# Reviewing an antibody interface with a bacterial BolA protein

The target, a bacterial BolA-family transcriptional regulator: MAMQAQEIEDLIRAEFPNAKITITDLAGDGNHYAAEVIDESFKGKNRVQQQRAVYAALKGKMDGSNGELHALALTTKAPD

The starting antibody Fv: VH: EVQLEQSGAELMKPGASVKISCKATGYSITTYFMEWIKQRPGHSLEWIGEILVRSGKTYYNEKVKGKVTFTADASSNTAYMQLSSLTSEDSAVYYCARVHYLGYYWGQGTTLTVSS VL: DIELTQSPATLSVTPGDSVSLSCRASQSVDDFLHWYQQKSHESPRLLIKYADELESGIPSRFSGSGSGTDFTLSINSVETEDFGVYFCQQIKGSPRTFGGGTKLDIK

Predicted structure:
């Protein structure tokens, strides 16, 4: 079974407790997700820095035989 | 400002148990993971594990399974690590650390000496 | 466990020298590698996170590079306050692991 949306959100919130997190099940299959993470800590950080911090928060649980990026489409930004 | 203040040095006999405290100021311990790290004299740093106090989730290094227990008290803003069945291999400096994308804070360390 | 091998074990330098310290992982850790400095009787201090991101408050003479299995910490123009032991740590796998350290001595 693929990782559930609530599990993804819980891991991200443990690292970014005040973030606005939106998880979308892209195919309805519990297997491919999009995540948008908006957090104050992203101010002054480029996209690579932001995204690798979010991926690190997942503690390797999105790693798969086809590569972790296929399971999660990630958007990060600082709040407006 | 964030600070982690650990309990003082401990001298213990083999077979005993000890509980090391880590009091946080400047933030609530329920918010972030608290990590625990061991450093034996002449050895590198060894990750023991971590606790997320809000959820009660703990992650232990397999090498310390059954030896170590993490707890926390939100009202005193203090995390604890208990070590049981002490042996000389447990003699080390133990650190608590808050690991977070915006900052890494370490306690001052607690020296544990186990000798007969 | 993912092993980290640091070299050299000890490096003696004169202030003003530039140095590079190596950390090699037994398997890819992508860029999930941190560098710490530890002075005698002190807790570790984070220098570099995610292989190349300088932590706030750390002098710009420190820099990090590498990805996958080979990583380097560079110090341009070493100062006397830089002596101590340097550790790498990987955070890709569980358990998180540290290298054995490189001791930077003043010649």
């Amino acid at each position: 079974m693929a990782m559930q949306a609530q599990e993804i959100e819980d891991l991200i919130r443990a690292e970014f407790p005040n973030a606005k997190i939106t998880i979308t099940d892209l195919a309805g299959d519990g297997n491919h997700y999009a995540a948008e993470v908006i957090d104050e800590s992203f101010k002054g950080k480029n996209r690579v820095q932001q995204q690798r911090a979010v991926y690190a928060a997942l503690k390797g649980k999105m790693d798969g035989s086809n590569g972790e990026l296929h399971a999660l489409a990630l958007t990060t930004k600082a709040p407006d | 400002e964030v600070q982690l203040e650990q309990s003082g040095a401990e001298l213990m006999k083999p077979g005993a148990s000890v509980k090391i405290s880590c009091k946080a100021t400047g933030y609530s311990i329920t918010t972030y993971f608290m990590e625990w790290i061991k450093q034996r004299p002449g050895h590198s740093l060894e990750w023991i594990g971590e606790i997320l106090v809000r959820s009660g989730k703990t992650y232990y290094n397999e090498k310390v399974k059954g030896k170590v227990t993490f707890t926390a008290d939100a009202s005193s803003n203090t995390a604890y690590m208990q070590l049981s069945s002490l042996t000389s291999e447990d003699s080390a400096v133990y650190y608590c650390a808050r690991v977070h994308y915006l900052g890494y804070y370490w306690g001052q360390g607690t020296t544990l000496t186990v000798s007969s | 466990d993912i092993e980290l091998t640091q070299s050299p074990a000890t490096l003696s330098v004169t202030p003003g020298d530039s140095v590079s310290l190596s950390c090699r992982a037994s398997q890819s850790v992508d860029d999930f590698l941190h560098w710490y400095q530890q002075k005698s009787h002190e807790s570790p201090r984070l220098l570099i996170k995610y292989a190349d991101e300088l932590e706030s408050g750390i002098p710009s003479r420190f820099s990090g590079s590498g990805s996958g299995t080979d990583f380097t910490l560079s110090i341009n123009s070493v100062e006397t306050e830089d002596f101590g032991v340097y550790f790498c740590q990987q955070i890709k796998g569980s358990p998180r692991t540290f290298g054995g350290g490189t001791k930077l001595d003043i010649k």

The heavy chain meets target helix residues A14 and E15 and the loop at P17. The light chain covers the helical face bearing R52, A53 and A56, with target lysines such as K45 and K59 nearby. Numbering is sequential along each chain, not by an antibody scheme.

Every structure and binding effect described here is computed, not measured. Each mutant is compared with the parent, the best design up to that point.

## CDR-H3 and the light-chain loops

Heavy-chain L102 rests against target S41. With the parent as the baseline, L102R lowers predicted affinity. The mutant has no reliable pose, but a long, charged side chain may be a poor fit where leucine makes a nonpolar contact.

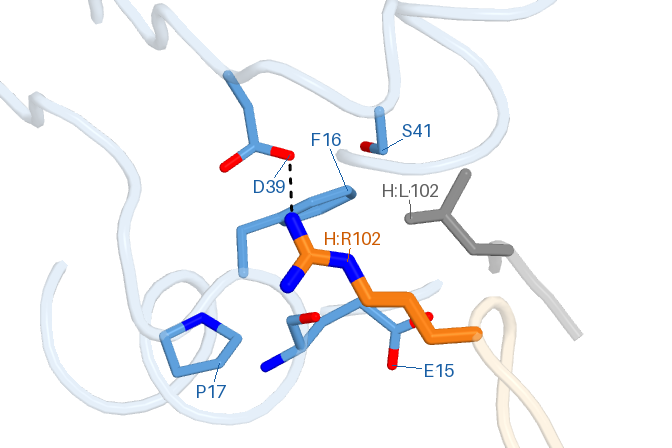
Heavy-chain L102R near target E15, P17 and S41, with the old side chain gray, the new one orange and target residues blue. Throughout, dashed lines are the polar contacts of just the one model drawn; the text follows the consensus of the predictions, so the two can differ.

Heavy-chain Y101 hydrogen-bonds through its backbone to target E15 and lies against K45 and A53. The Y101H variant's predicted binding is equivalent to the parent's. Histidine keeps the backbone bond, adds hydrogen bonds to E15 and S41, and touches F16. Those gains may be offset in the light chain, where Y50 loses its bond to target R52 and E53 its salt bridge to K45.

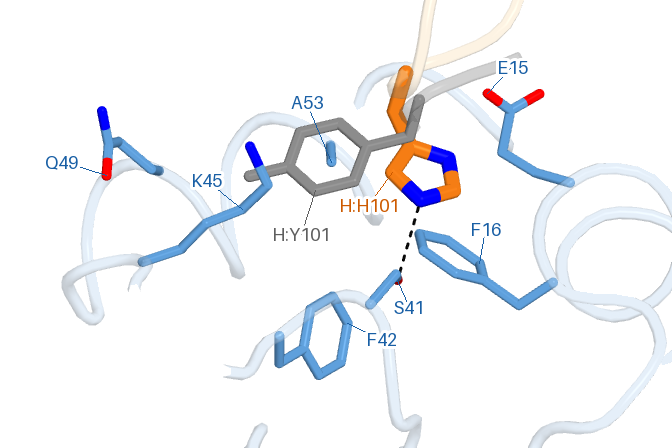
Heavy-chain Y101H with target E15, F16, S41 and A53.

Light-chain K92, in CDR-L3, forms a salt bridge with target D63. Given K92P, the binder is expected to hold the target less strongly. No dependable pose emerges. Proline removes the charge but also constrains the backbone, so the salt bridge need not be the cause.

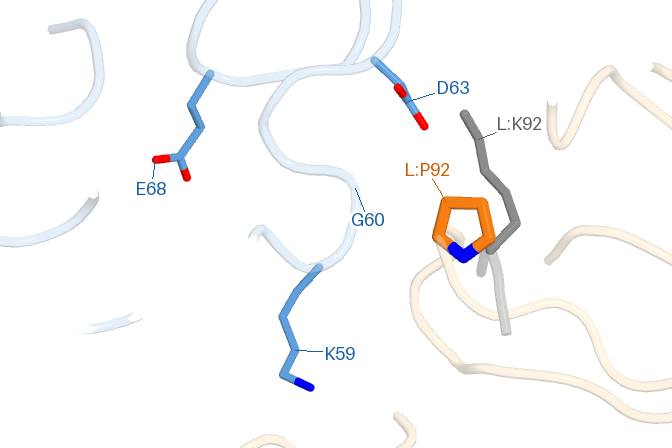
Light-chain K92P with target K59, G60 and D63.

The next mutant combines light-chain F32L and E53T. F32 lies against target R52 and A56, while E53 pairs with K45 and R52 and touches Q49. The predicted binding outlook is negative, and the pose is uncertain. Losing either the flat ring or the carboxylate beside R52 could be responsible.

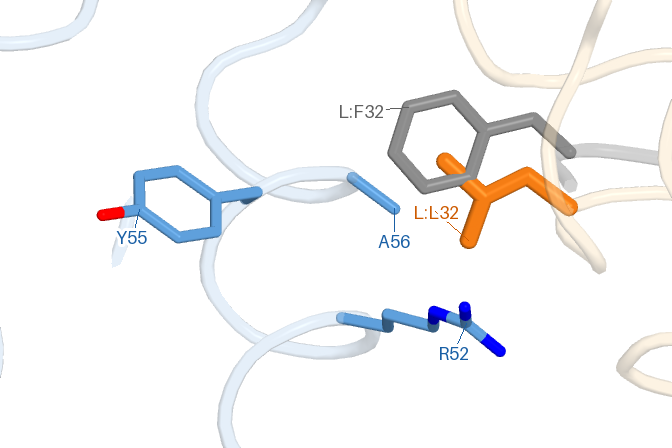
Light-chain F32L with target R52, Y55 and A56.

Y101N puts a small amide in place of the heavy-chain ring that touches target K45 and A53. Modelled affinity stays at baseline. Asparagine retains the backbone bond to E15 and contacts F16, while light-chain E53 settles closer against R52. In this parent, the backbone bond appears to matter more than the ring.

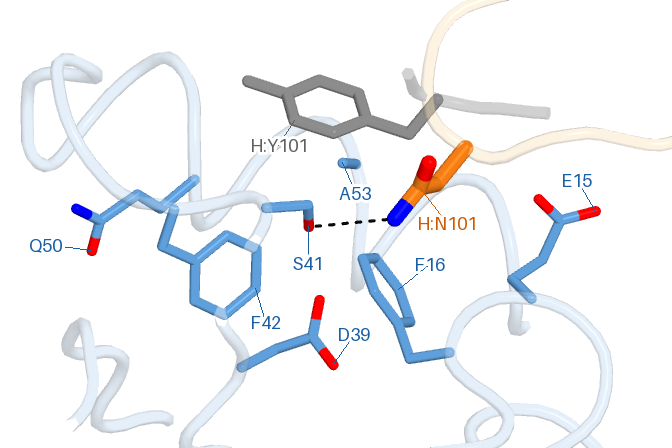
Heavy-chain Y101N with target E15, F16, S41 and A53.

## The start of CDR-H3

Heavy-chain H100 touches target E15 and hydrogen-bonds to its backbone. The H100S variant's predicted binding is far better, and it becomes the parent.

Serine still touches E15 but lacks that bond, and contacts shift around it. Heavy-chain F33 reaches target L11, heavy-chain R54 bonds to the D10 backbone, and heavy-chain L102 moves from S41 to P17. The contacts of heavy-chain Y101 with K45 and light-chain E53 with Q49 disappear. The smaller residue probably lets the heavy chain sit more snugly along the helix.

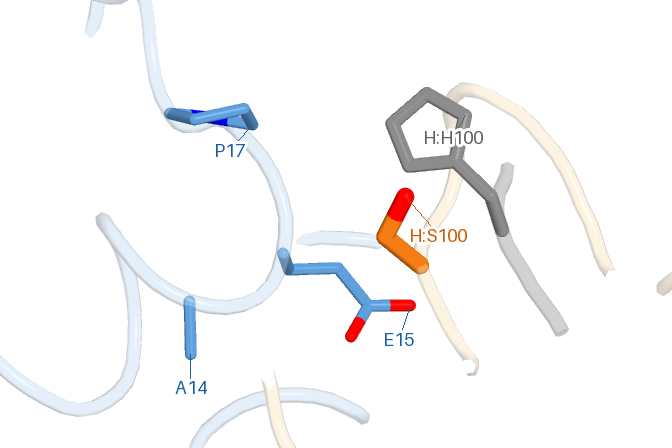
Heavy-chain H100S with target A14, E15 and P17.

Heavy-chain V99P is paired with light-chain G93E. V99 only grazes target E15, and G93 makes no lasting contact. With both substitutions, the binder is expected to bind more strongly, and both are carried forward.

P99 merely brushes A14 and E93 stays clear, so any benefit is probably indirect, perhaps through loop shape. In the heavy chain, S100 now bonds to the target's E15 backbone, T31 reaches R13, and E50 pairs with K61, while F33 leaves K59 and R54 loses its D10 bond. Neither substitution can be credited alone.

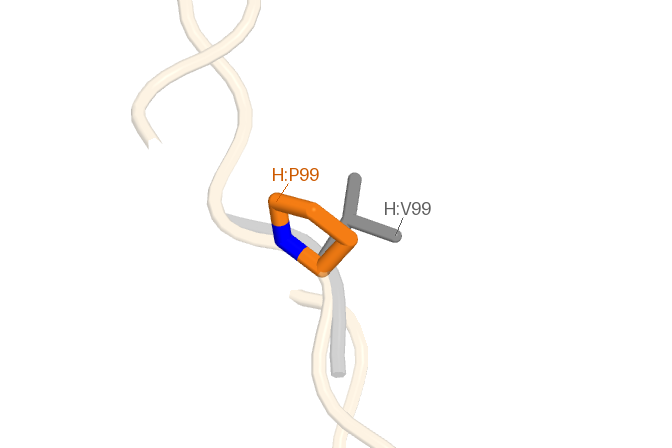
Heavy-chain V99P, with no target residue near enough to be drawn.

## CDR-H1 and the aromatic contacts

Heavy-chain T31D comes with light-chain Y50Q. T31 sits against target R13 and P17. Y50 hydrogen-bonds to E15, bonds through its backbone to R52, and covers R52, A53 and A56. The computed outlook is strongly negative, with no trustworthy pose. Both substitutions put more polar groups at packing positions, and either might cause the loss.

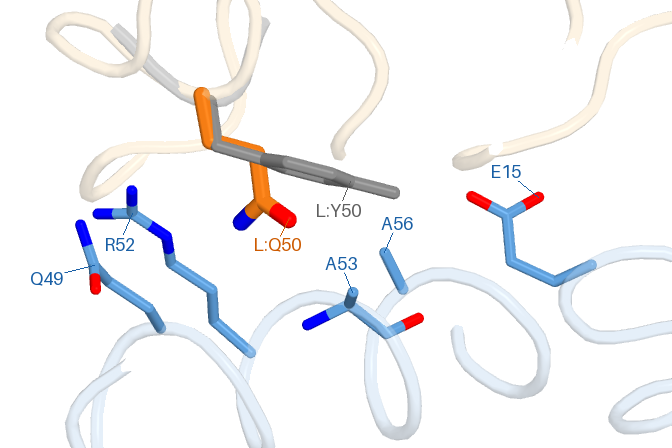
Light-chain Y50Q, overlaid on the parent's pose, with target E15, R52, A53 and A56.

Heavy-chain Y32L and R54Y replace a ring lying on target P17 and an arginine that just reaches D10. Together they sharply lower predicted affinity. L32 touches A14 and P17, and Y54 lies on D10, but heavy-chain T31 loses R13 and P17 and heavy-chain E50 loses K61. The heavy chain seems to shift, though which substitution moves it is unresolved.

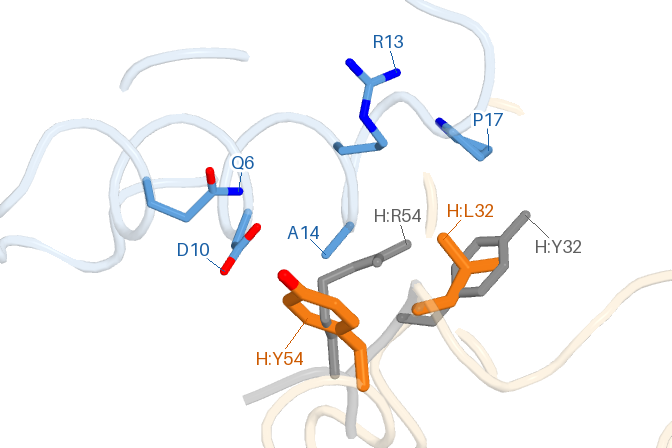
Heavy-chain Y32L and R54Y with target D10, R13, A14 and P17.

Heavy-chain F33 lies against target L11, A14 and K61. The F33D variant's modelled binding is far worse. Aspartate makes a salt bridge with K59, but the ring's packing goes, as do the heavy-chain links from T31 to R13, E50 to K61, and Y101's backbone to the E15 backbone. A new charge pair evidently cannot replace the cover over this hydrophobic patch.

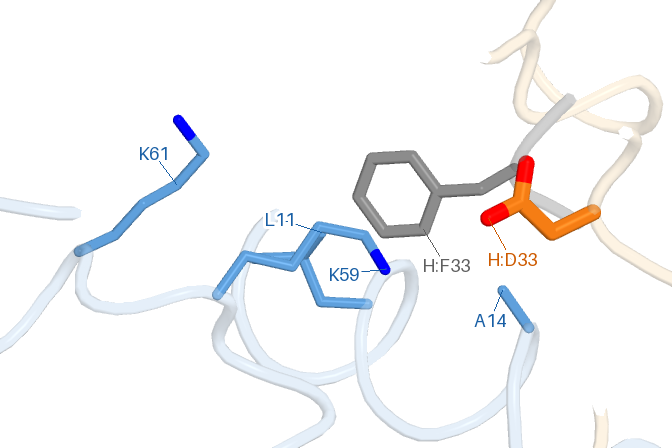
Heavy-chain F33D with target L11, A14, K59 and K61.

Heavy-chain Y101 now bonds backbone to backbone with target E15 and touches E15, F16, S41 and A53. With Y101F, which removes only the hydroxyl, the binder is predicted to bind much less strongly.

Phenylalanine keeps a backbone bond to E15 and adds contacts with F42 and K45, but heavy-chain E50 loses K61 and light-chain Y50 loses its E15 bond. Since histidine and asparagine are tolerated, the position may need a polar group, although those mutants have a different parent.

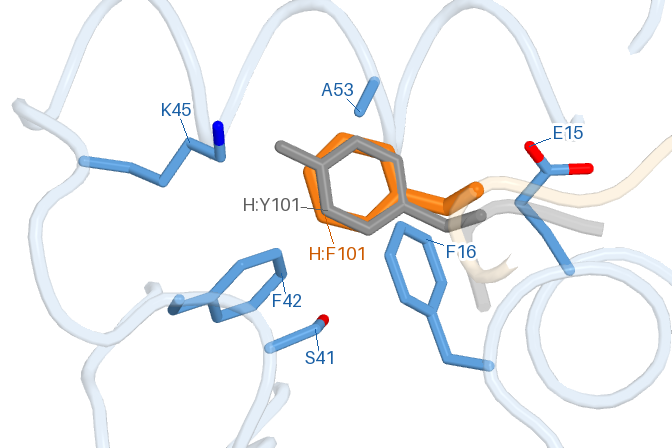
Heavy-chain Y101F with target E15, F16, S41, F42, K45 and A53.

Light-chain Y50L replaces the tyrosine that hydrogen-bonds to target E15 and covers R52, A53 and A56. The predicted outlook is positive, and this mutant becomes the parent. Leucine gives up E15 and A56 but keeps the backbone bond to R52 and the packing on R52 and A53. Light-chain F32 extends onto target Y55 and K59. A compact hydrophobe may let that ring lie closer to the helix, a role the similarly sized but polar glutamine might fill poorly.

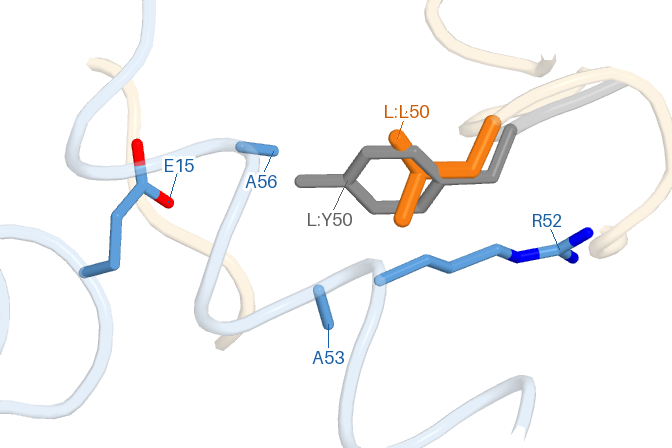
Light-chain Y50L with target E15, R52, A53 and A56.

## Around target P17 and K59

Heavy-chain L102I is combined with light-chain K92I. L102 rests on target P17, and K92 by now only skims K59 and G60. The pair raises predicted affinity, and both are kept.

I102 stays on P17, I92 packs against K59, and heavy-chain S100 gains a bond to the A14 backbone. Isoleucine at light-chain 92 plausibly suits the lysine's hydrocarbon stem while removing a like charge, but its share of the gain is unknown.

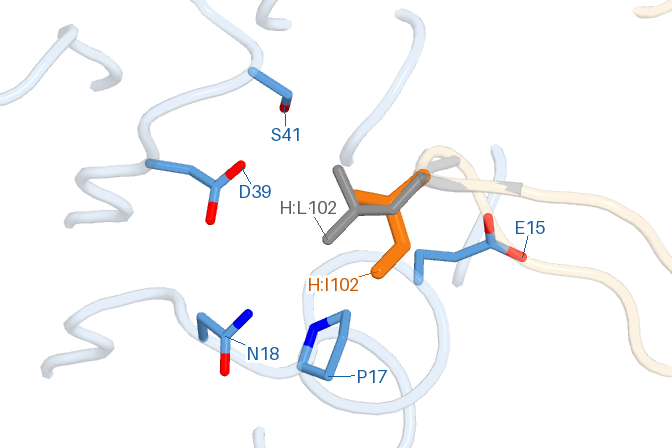
Heavy-chain L102I with target E15, P17 and S41.

Light-chain E93 makes only glancing contact with target G60. The E93D variant's computed binding is equivalent, so glutamate stays. Aspartate has no persistent contact, which suggests that side-chain length matters little at this peripheral position.

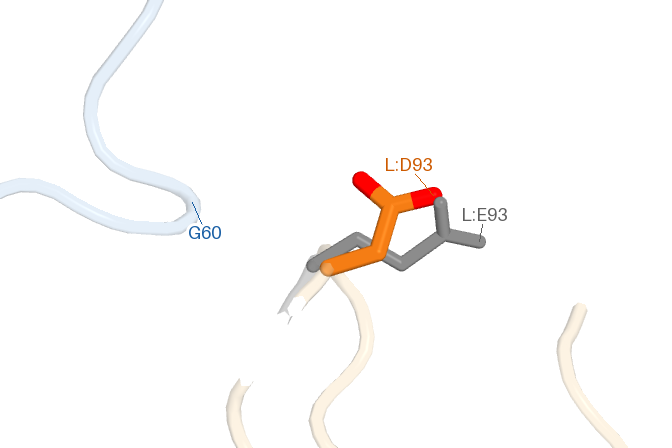
Light-chain E93D with target G60.

Heavy-chain P99A and light-chain I92L alter a proline that brushes target A14 and an isoleucine that lies on K59. With both, the binder is expected to bind less strongly. A99 grazes A14 and E15, and L92 still packs against K59, so the contacts do not explain the loss. A looser loop or a different fit against the lysine could contribute.

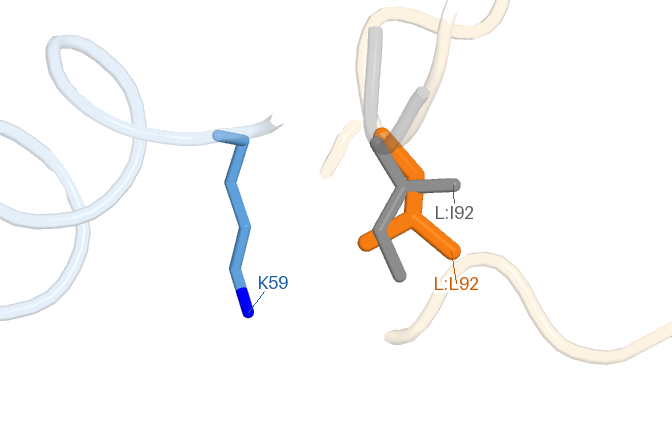
Light-chain I92L with target K59.

Heavy-chain T31A and S100P replace the threonine on target R13 and P17 and the serine bonded to the A14 and E15 backbone. The predicted outlook is strongly negative. A31 hardly reaches R13 and A14, and P100 makes no stable contact. Heavy-chain I102 picks up E15 and F16, but heavy-chain Y101 loses S41 and its backbone-to-backbone bond with E15. Proline cannot donate serine's hydrogen bonds, a likely cost, though the alanine may also contribute.

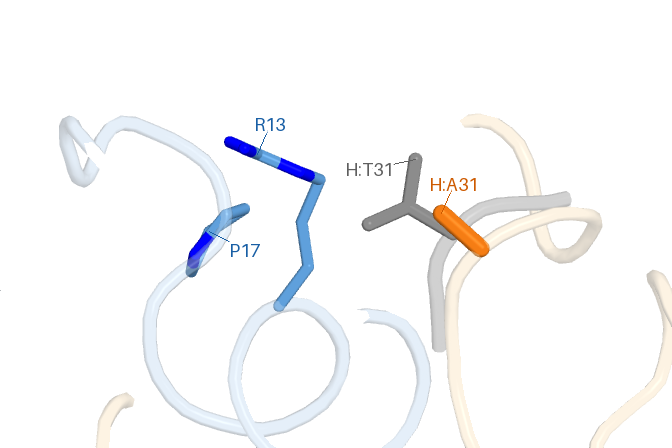
Heavy-chain T31A with target R13 and P17.

## The assembled interface

The best design carries heavy-chain V99P, H100S and L102I with light-chain Y50L, K92I and G93E. It is predicted to bind far better than the starting antibody, and its interface is modelled with confidence.

Its sequence: VH: EVQLEQSGAELMKPGASVKISCKATGYSITTYFMEWIKQRPGHSLEWIGEILVRSGKTYYNEKVKGKVTFTADASSNTAYMQLSSLTSEDSAVYYCARPSYIGYYWGQGTTLTVSS VL: DIELTQSPATLSVTPGDSVSLSCRASQSVDDFLHWYQQKSHESPRLLIKLADELESGIPSRFSGSGSGTDFTLSINSVETEDFGVYFCQQIIESPRTFGGGTKLDIK

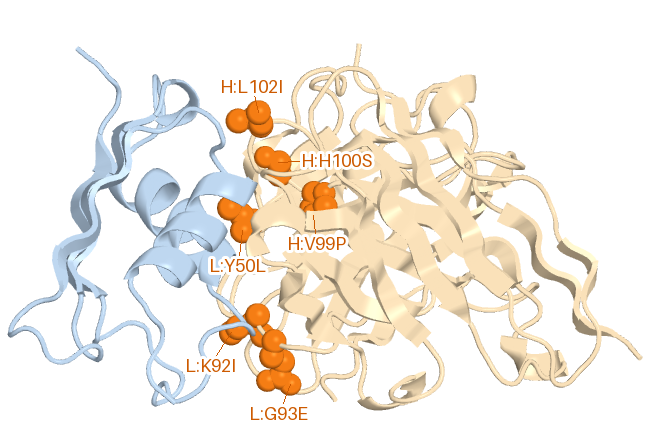
The final complex, with the target pale blue, the binder pale orange and side chains that differ from the start as orange spheres.

## What this target wants

Along target L11 to P17, the predictions favor a closely fitted heavy chain: a hydrophobic ring at 33 over L11 and A14, a small hydrogen-bond donor at 100, and a polar-tipped residue at 101 with its backbone bonded to E15. Heavy-chain T31, Y32, P99 and I102 belong to the favored arrangement, though their support comes largely from paired substitutions.

On the R52 helix, they favor a compact hydrophobe at light-chain 50 beside the ring of F32, with isoleucine at light-chain 92 against K59. Charge pairs border this packing: light-chain D31, D52 and E53 meet target R52, E53 also meets K45, and heavy-chain E50 and R54 meet K61 and D10. None of these is tested alone.

The predictions argue against charge at heavy-chain 33 or 102, histidine's bulk at heavy-chain 100, phenylalanine at heavy-chain 101, and proline at light-chain 92 or, less certainly, heavy-chain 100. They favor preserving the overall fit over gaining an isolated salt bridge or hydrogen bond.